A loop cysteine, which helps hold the catalytic metal of bacterial peptide deformylase, was the most distinctive residue of the site addressed by this nanobody. Around it lay other loops, short strands and helices bearing both hydrophobic and charged side chains. All structures and outcomes were computed predictions of the interface, with no experiments behind them.

Target sequence: MPEEKILKIETGAENPILRKKCENIRKITPGIKKLIREMVKISLKKGIGLAANQIGKSLRLFVVTLPIGKEYYINTFINPEIIKTAREQIIDKEGCLSLPNFTAGIKRFNDLTLKYLDENERDKNLEASGLLARVIQHEMDHLNGILICDKQI

Starting nanobody: QVQLQESGGGLVQAGGSLRLSCAASGRTFSALNFGWYRQAPGKEREFVATIRFNGSTDYADSVKGRFTISRDNAKNTVYLQMNSLKPEDTAVYYCAAIIAIGYDNLTNEAYYGYWGQGTQVTVSS

Computed backbone of the complex, before any changes:
């Protein structure tokens, strides 16, 4: 399919593409690497993270493009799994590209450890805290068909 | 958590200028979208201007061309430059913020999670 068709953001709490549990990526093909590049471009324009199912691809893949001063933390998370959380949870307001005109207070763990593959199929662990931990949990929920409207306080 | 503190309000003659500042505390300034809102006595709070994490802006029609919102990520500060002030600009001005996780419409105050205490702007004729 042309790249223009995968740039559409999927919206709606009842959209079946957003509610389906995403599938693990078995091989990181050139097509997957192309998809990652496009997801980074979209995320840099519209937010600070993006999950593949938000653009119609039911794959366990998300990107983070977090601005830090003048620079960006940019990373790609393939087949991610949260393997540890600290007990502290923080309530903060979140929106979602897939839920236009919706904002809610969302409780999330302040710290986590994430296991994932990078785009070269290397096993990685990341200890994340604060906003990075929040974004990771937001994107992990997408991969499990969970939206912030489900967690509204 | 984000805490916001406005400053720069005061009394000014019609046709004059003021610059409001909004200092944000917290570690995530560059990942925030910001807005300015105002509330005159007896009126509902109304949208003035917004600036996104990536620098894009939007303005209420009533202030377009006269007001400019800007941000300085190095100083963790958002500014509202107000020129050609009119008596109808008299209001308490509030700074608002939200983490930039995917928003399309930042002119609706209900979407902001953090608010400052406000700073009074009074424009005399």
């Amino acid at each position: 399919m042309p790249e223009e068709k995968i740039l559409k953001i999927e919206t709606g709490a009842e959209n079946p593409i957003l509610r389906k549990k995403c599938e693990n990526i078995r091989k990181i093909t050139p097509g997957i690497k192309k998809l990652i590049r496009e997801m980074v471009k979209i995320s840099l324009k519209k937010g600070i993270g993006l999950a593949a199912n938000q653009i119609g691809k039911s794959l366990r893949l998300f990107v983070v493009t977090l601005p830090i001063g003048k620079e960006y933390y940019i990373n790609t998370f393939i087949n991610p799994e949260i393997i540890k959380t600290a007990r502290e949870q923080i309530i903060d307001k979140e929106g979602c590209l897939s839920l236009p005109n919706f904002t809610a207070g969302i409780k999330r763990f302040n710290d986590l450890t994430l296991k994932y593959l990078d785009e070269n199929e290397r096993d990685k662990n990341l200890e994340a805290s604060g906003l990075l931990a929040r974004v990771i949990q937001h994107e992990m929920d997408h991969l499990n068909g969970i939206l912030i409207c489900d967690k509204q306080i | 958590q984000v805490q916001l503190q406005e400053s720069g309000g005061g009394l000014v003659q019609a046709g004059g200028s003021l610059r409001l500042s909004c200092a944000a505390s917290g570690r995530t300034f560059s990942a925030l979208n910001f807005g300015w809102y105002r509330q005159a006595p007896g009126k509902e709070r109304e949208f003035v201007a917004t600036i996104r994490f990536n620098g894009s802006t939007d303005y209420a029609d009533s202030v377009k061309g006269r007001f400019t919102i800007s941000r300085d990520n190095a100083k963790n500060t958002v500014y509202l430059q107000m020129n050609s002030l009119k008596p109808e600009d008299t209001a308490v001005y509030y700074c608002a913020a939200i983490i930039a996780i995917g928003y399309d419409n930042l002119t609706n105050e209900a979407y902001y999670g953090y608010w400052g205490q406000g700073t009074q702007v009074t424009v005399s004729s």

Residues were numbered sequentially along each chain, without an antibody numbering scheme. In the starting design, which served as the first lead, CDR1 lay against target Pro67 and Leu131, CDR2 met target Lys45 to Gly47, and CDR3 spread around target Cys96.

## Variant 1: Ala31Trp

Ala31Trp in CDR1 was predicted to be very harmful. The alanine had rested against target Pro67. Tryptophan kept that contact, hydrogen-bonded to the proline's backbone and reached target Leu66, Leu131 and Leu132, but binder Thr28, Ser30 and Phe53 lost their packing against target Leu131, Pro67 and Lys46, respectively. The bulky ring may have made its contacts by displacing its neighbours.

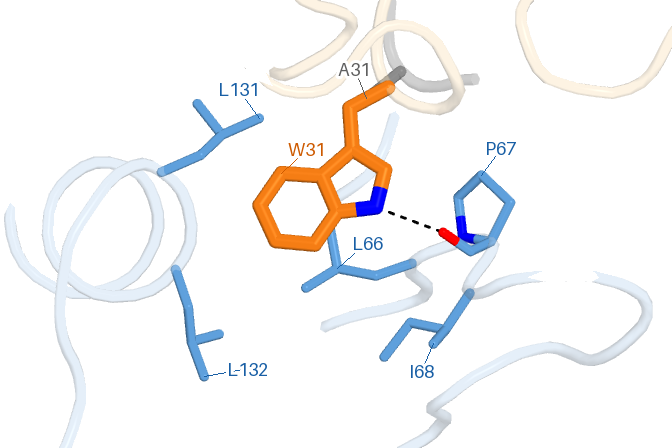
Ala31Trp near target Leu66, Pro67, Leu131 and Leu132, with the old side chain gray, the new one orange and target residues blue. Dashes in these pictures mark polar contacts in a single prediction; a bond that most other predictions lack is treated as absent in the text.

## Variant 2: Ile99Asn and Ile101Tyr

The CDR3 pair Ile99Asn and Ile101Tyr ranked lower than the current lead. Binder position 99 exchanged hydrophobic contact with target Leu131 for a hydrogen bond to the target Lys93 backbone. Binder Ile101 had nestled among target Ile48, Glu94, Val135 and His138, whereas tyrosine lost Val135 and engaged target Gly95 and Leu97. Poorer nonpolar packing was a plausible cause, though neither substitution was tested alone.

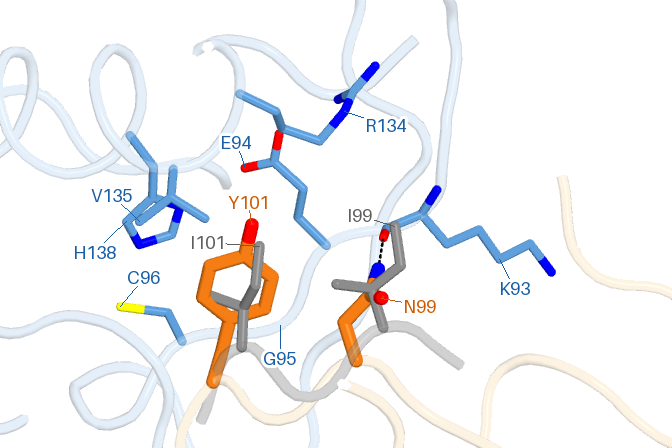
Ile99Asn and Ile101Tyr with target Lys93, Glu94, Gly95, Val135 and His138.

## Variant 3: Tyr111Ile

Tyr111Ile in CDR3 was predicted to be harmless, but brought no gain and was not kept. Tyrosine had lain across target Asn101, Phe102 and Thr103. Isoleucine packed against Asn101 alone while its backbone bonded to Thr103, and binder Asp104 gained a salt bridge to target Lys46. The aromatic ring appeared dispensable.

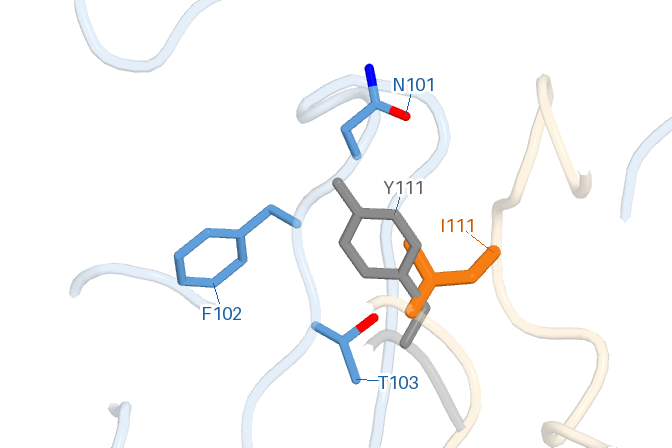
Tyr111Ile beside target Asn101, Phe102 and Thr103.

## Variant 4: Tyr103Arg

With Tyr103Arg in CDR3, the nanobody was predicted to bind more weakly. Tyrosine had packed against target Gly95 and Thr103 and hydrogen-bonded to the backbone of target Glu94 and Gly95. Arginine bonded instead to target Thr103 and the Phe102 backbone. A long, flexible cation may have suited this spot poorly despite its new hydrogen bonds.

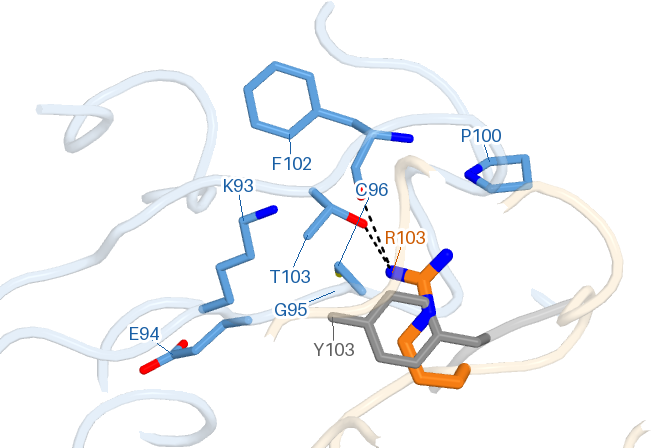
Tyr103Arg with target Glu94, Gly95, Phe102 and Thr103.

## Variant 5: Ile101Ser and Tyr103His

Combining Ile101Ser with Tyr103His ranked far lower than the current lead. Serine contacted only target Gly95, giving up the isoleucine's pocket, while histidine stayed against Gly95 and hydrogen-bonded to target Thr103. Vacating the hydrophobic surface of target Ile48 and Val135 was a likely cost, although the two effects could not be separated.

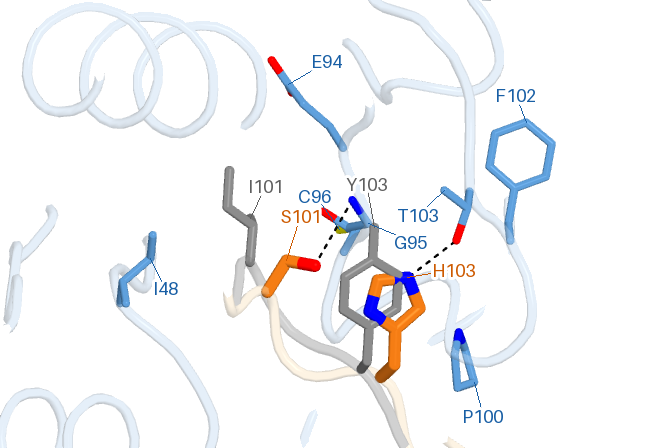
Ile101Ser and Tyr103His near target Ile48, Glu94, Gly95 and Thr103.

## Variant 6: Ile99Thr, Tyr103Glu and Tyr111Ala

Together, Ile99Thr, Tyr103Glu and Tyr111Ala were predicted to be helpful, and this variant became the current lead. All three reduced side-chain contact. Threonine only grazed target Ile48 and Leu131, glutamate merely brushed target Cys96 and Leu97, and alanine offered a backbone hydrogen bond to target Thr103. The contacts did not explain the gain, and no single substitution could be credited.

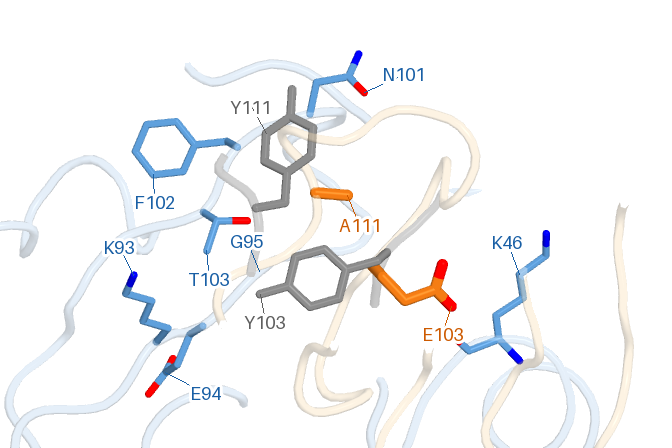
Tyr103Glu and Tyr111Ala with target Lys93, Glu94, Gly95, Asn101 and Thr103.

## Variant 7: Ala100His

The CDR3 substitution Ala100His was predicted to weaken binding greatly. Alanine had sat against target Gly47, its backbone hydrogen-bonded to that of target Ile48. The histidine could not be placed reliably, so its contacts were uncertain. Such a close approach of the two backbones probably left little room for a ring.

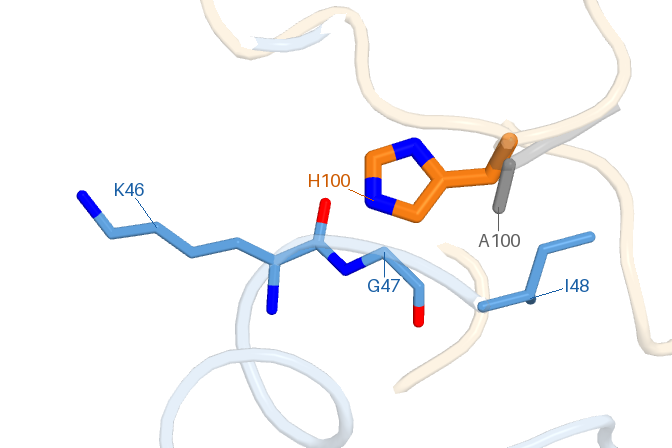
Ala100His beside target Lys46, Gly47 and Ile48.

## Variant 8: Ile98Leu, Asn108Ser and Ala110Ser

A variant carrying Ile98Leu, Asn108Ser and Ala110Ser in CDR3 ranked lower. Leucine met target Lys93, as isoleucine had. Binder position 108 lost its hydrogen bond and packing with target Asn101, while position 110 gained hydrogen bonds from its backbone to target Lys93 and Thr103. This variant alone could not show which substitution was responsible.

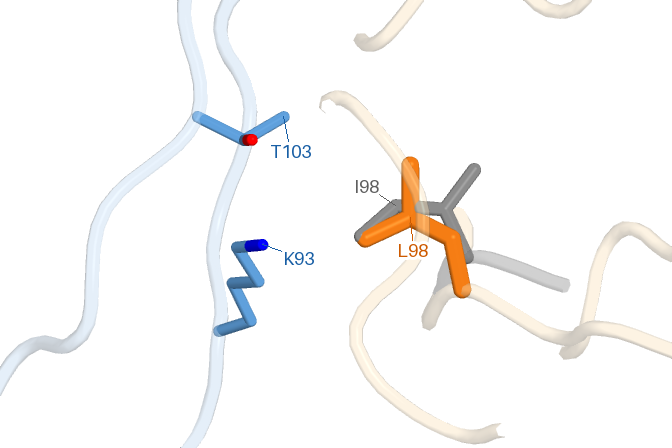
Ile98Leu with target Lys93 and Thr103.

## Variant 9: Gly102Trp

Much weaker binding was predicted for Gly102Trp in CDR3. Like the glycine, tryptophan only skimmed target Gly95, Cys96 and Leu97. Meanwhile, binder Ile98 came away from target Lys93, and binder Ile101 from target Glu94 and Arg134. The added bulk, or the loss of glycine's backbone freedom, may have distorted the loop.

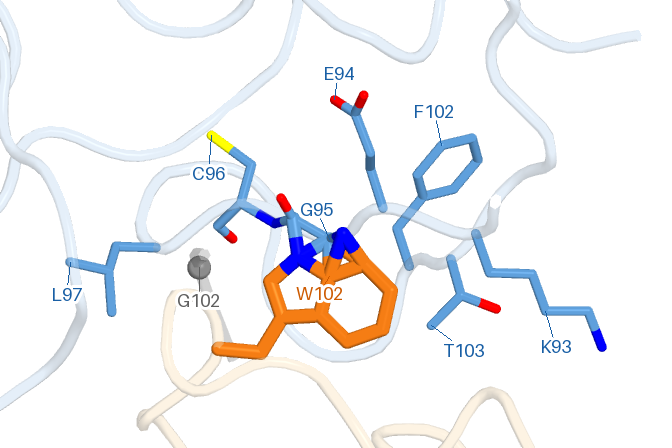
Gly102Trp near target Glu94, Gly95, Cys96 and Leu97.

## Variant 10: Ser30Thr

Ser30Thr in CDR1 ranked about level with the current lead and was not carried forward. Both residues leaned on target Pro67, and the hydrogen bond moved from the backbone of target Gly69 to that of Pro67. Either small hydroxyl side chain seemed able to satisfy this stretch of backbone.

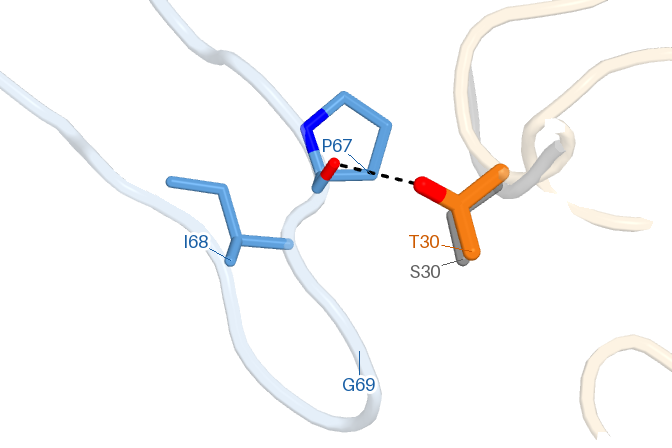
Ser30Thr beside target Pro67, Ile68 and Gly69.

## Variant 11: Tyr114His

The variant with Tyr114His, at the end of CDR3, was predicted to bind more tightly and became the current lead. Histidine preserved the hydrogen bond to target Asp92 but not the tyrosine's packing against target Lys93, which now bonded to the backbone of binder Ala110. The smaller ring may have paired more comfortably with the carboxylate, although contacts lost elsewhere left this reading tentative.

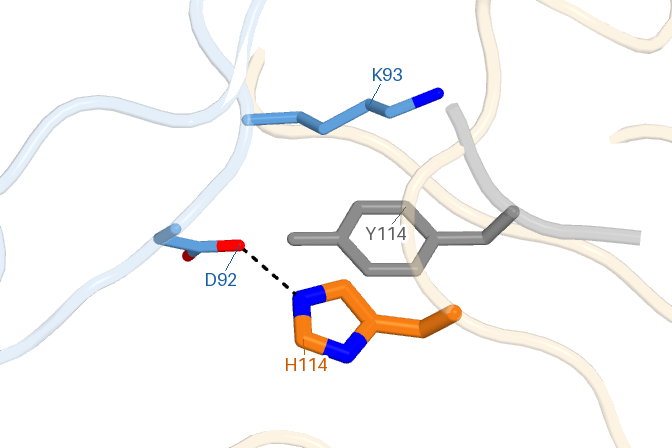
Tyr114His with target Asp92 and Lys93.

## Variant 12: Ile98Leu

On its own, Ile98Leu was predicted to be harmful. Contact with target Lys93 persisted, and binder Thr99 even gained a hydrogen bond to that residue's backbone, so the contacts offered no explanation. Isoleucine's branching near the backbone may have supported the base of CDR3, which would also fit variant 8.

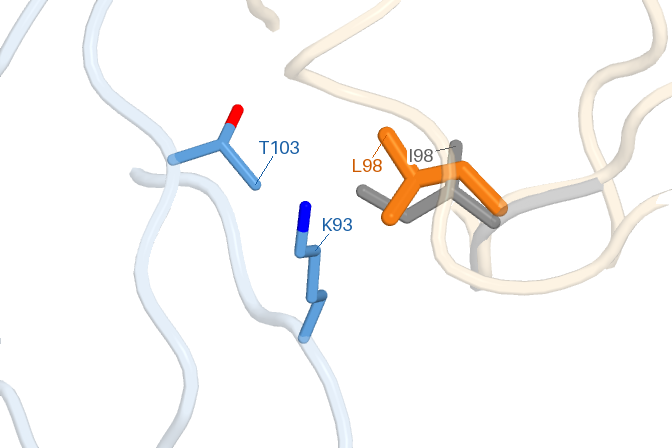
Ile98Leu near target Lys93 and Thr103.

## Variant 13: Ser30Arg and Leu32Tyr

Ser30Arg and Leu32Tyr in CDR1 together ranked higher, and both entered the current lead. Arginine retained the serine's contacts with target Pro67 and Gly69, lost that with Ile68 and added a hydrogen bond to the target Glu71 backbone. Tyrosine lightly touched target Asp92 and Leu131, where leucine had made no lasting contact. Binder Arg27 also engaged target Ile68 and Gly69, and binder Gln1 bonded to the target Ile91 backbone. Broader hydrogen bonding to the target's backbone may have explained the pair's benefit.

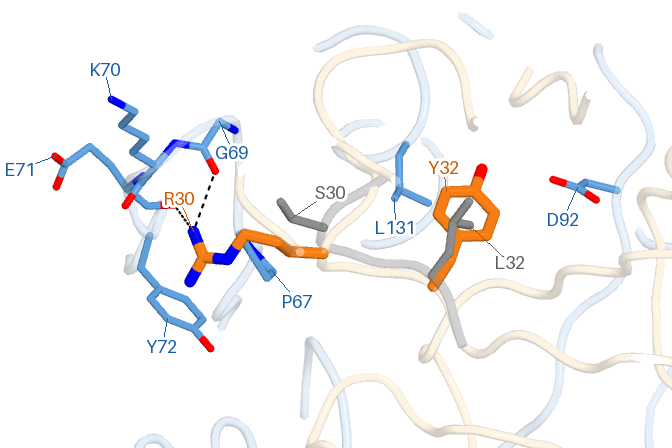
Ser30Arg and Leu32Tyr with target Pro67, Gly69, Glu71, Asp92 and Leu131.

## Variant 14: Asn54Pro

In CDR2, Asn54Pro was predicted to be severely harmful. Asparagine had hydrogen-bonded to the backbone of target Lys45, whereas proline found no stable partner. Binder Phe53 gained contact with target Pro67 and Tyr72, while binder Gln1 and Arg27 lost contacts. These scattered changes suggested that proline's rigid backbone had altered how the nanobody sat.

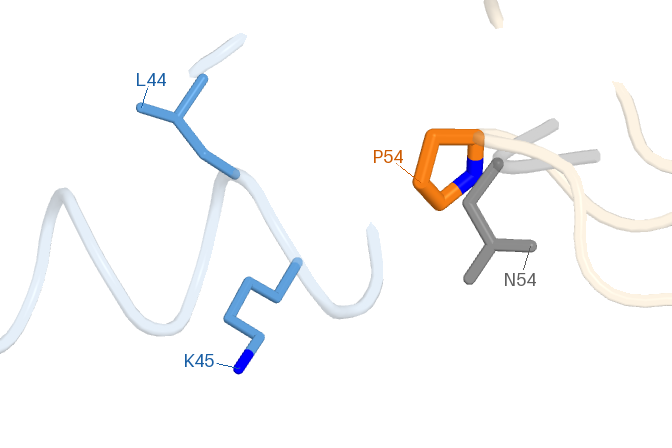
Asn54Pro beside target Leu44 and Lys45.

## Variant 15: Asn54Thr

Asn54Thr left predicted binding essentially unchanged and was not adopted. Threonine gave up the hydrogen bond to target Lys45 and made only glancing contact there. That bond therefore seemed expendable, and proline's penalty more likely arose from its effect on loop shape.

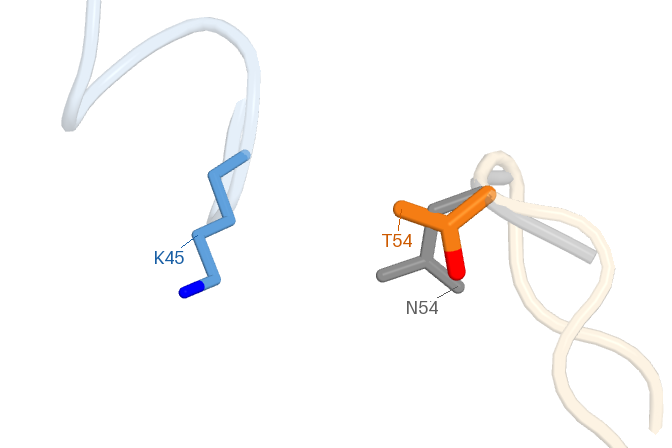
Asn54Thr beside target Lys45.

## The resulting design

Variant 13 was the best overall, ranking far higher than the start, with a confidently predicted interface. It carried Ser30Arg, Leu32Tyr, Ile99Thr, Tyr103Glu, Tyr111Ala and Tyr114His.

Final nanobody: QVQLQESGGGLVQAGGSLRLSCAASGRTFRAYNFGWYRQAPGKEREFVATIRFNGSTDYADSVKGRFTISRDNAKNTVYLQMNSLKPEDTAVYYCAAITAIGEDNLTNEAAYGHWGQGTQVTVSS

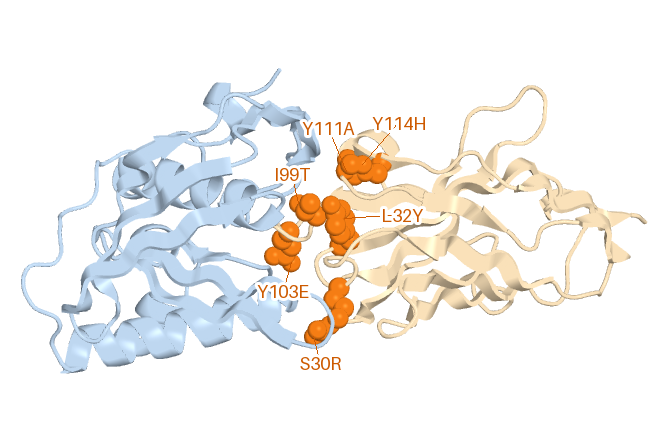
The final complex, with the target pale blue, the binder pale orange and side chains that differ from the start as orange spheres.

The predictions favored a branched hydrophobic residue at binder position 101, where isoleucine fitted among target Ile48, Glu94, Arg134, Val135 and His138, flanked by the binder's small Ala100 and Gly102. They preferred isoleucine to leucine at binder position 98, against target Lys93, and histidine to tyrosine at position 114, as a hydrogen-bond partner for target Asp92. In CDR1 they favored a small Ala31 against target Pro67, along with the Arg30 and Tyr32 pair, whose arginine reached the backbone of target Gly69 and Glu71. Binder Thr99, Glu103 and Ala111 were favored as a set, so neither original tyrosine at 103 or 111 appeared necessary.

The predictions disfavored large rings at binder positions 31, 100 and 102, arginine at 103, proline at 54 and both combinations that replaced Ile101. Overall, they favored small residues where the loops ran close to the target, and extra contacts alone were a poor guide to a better design.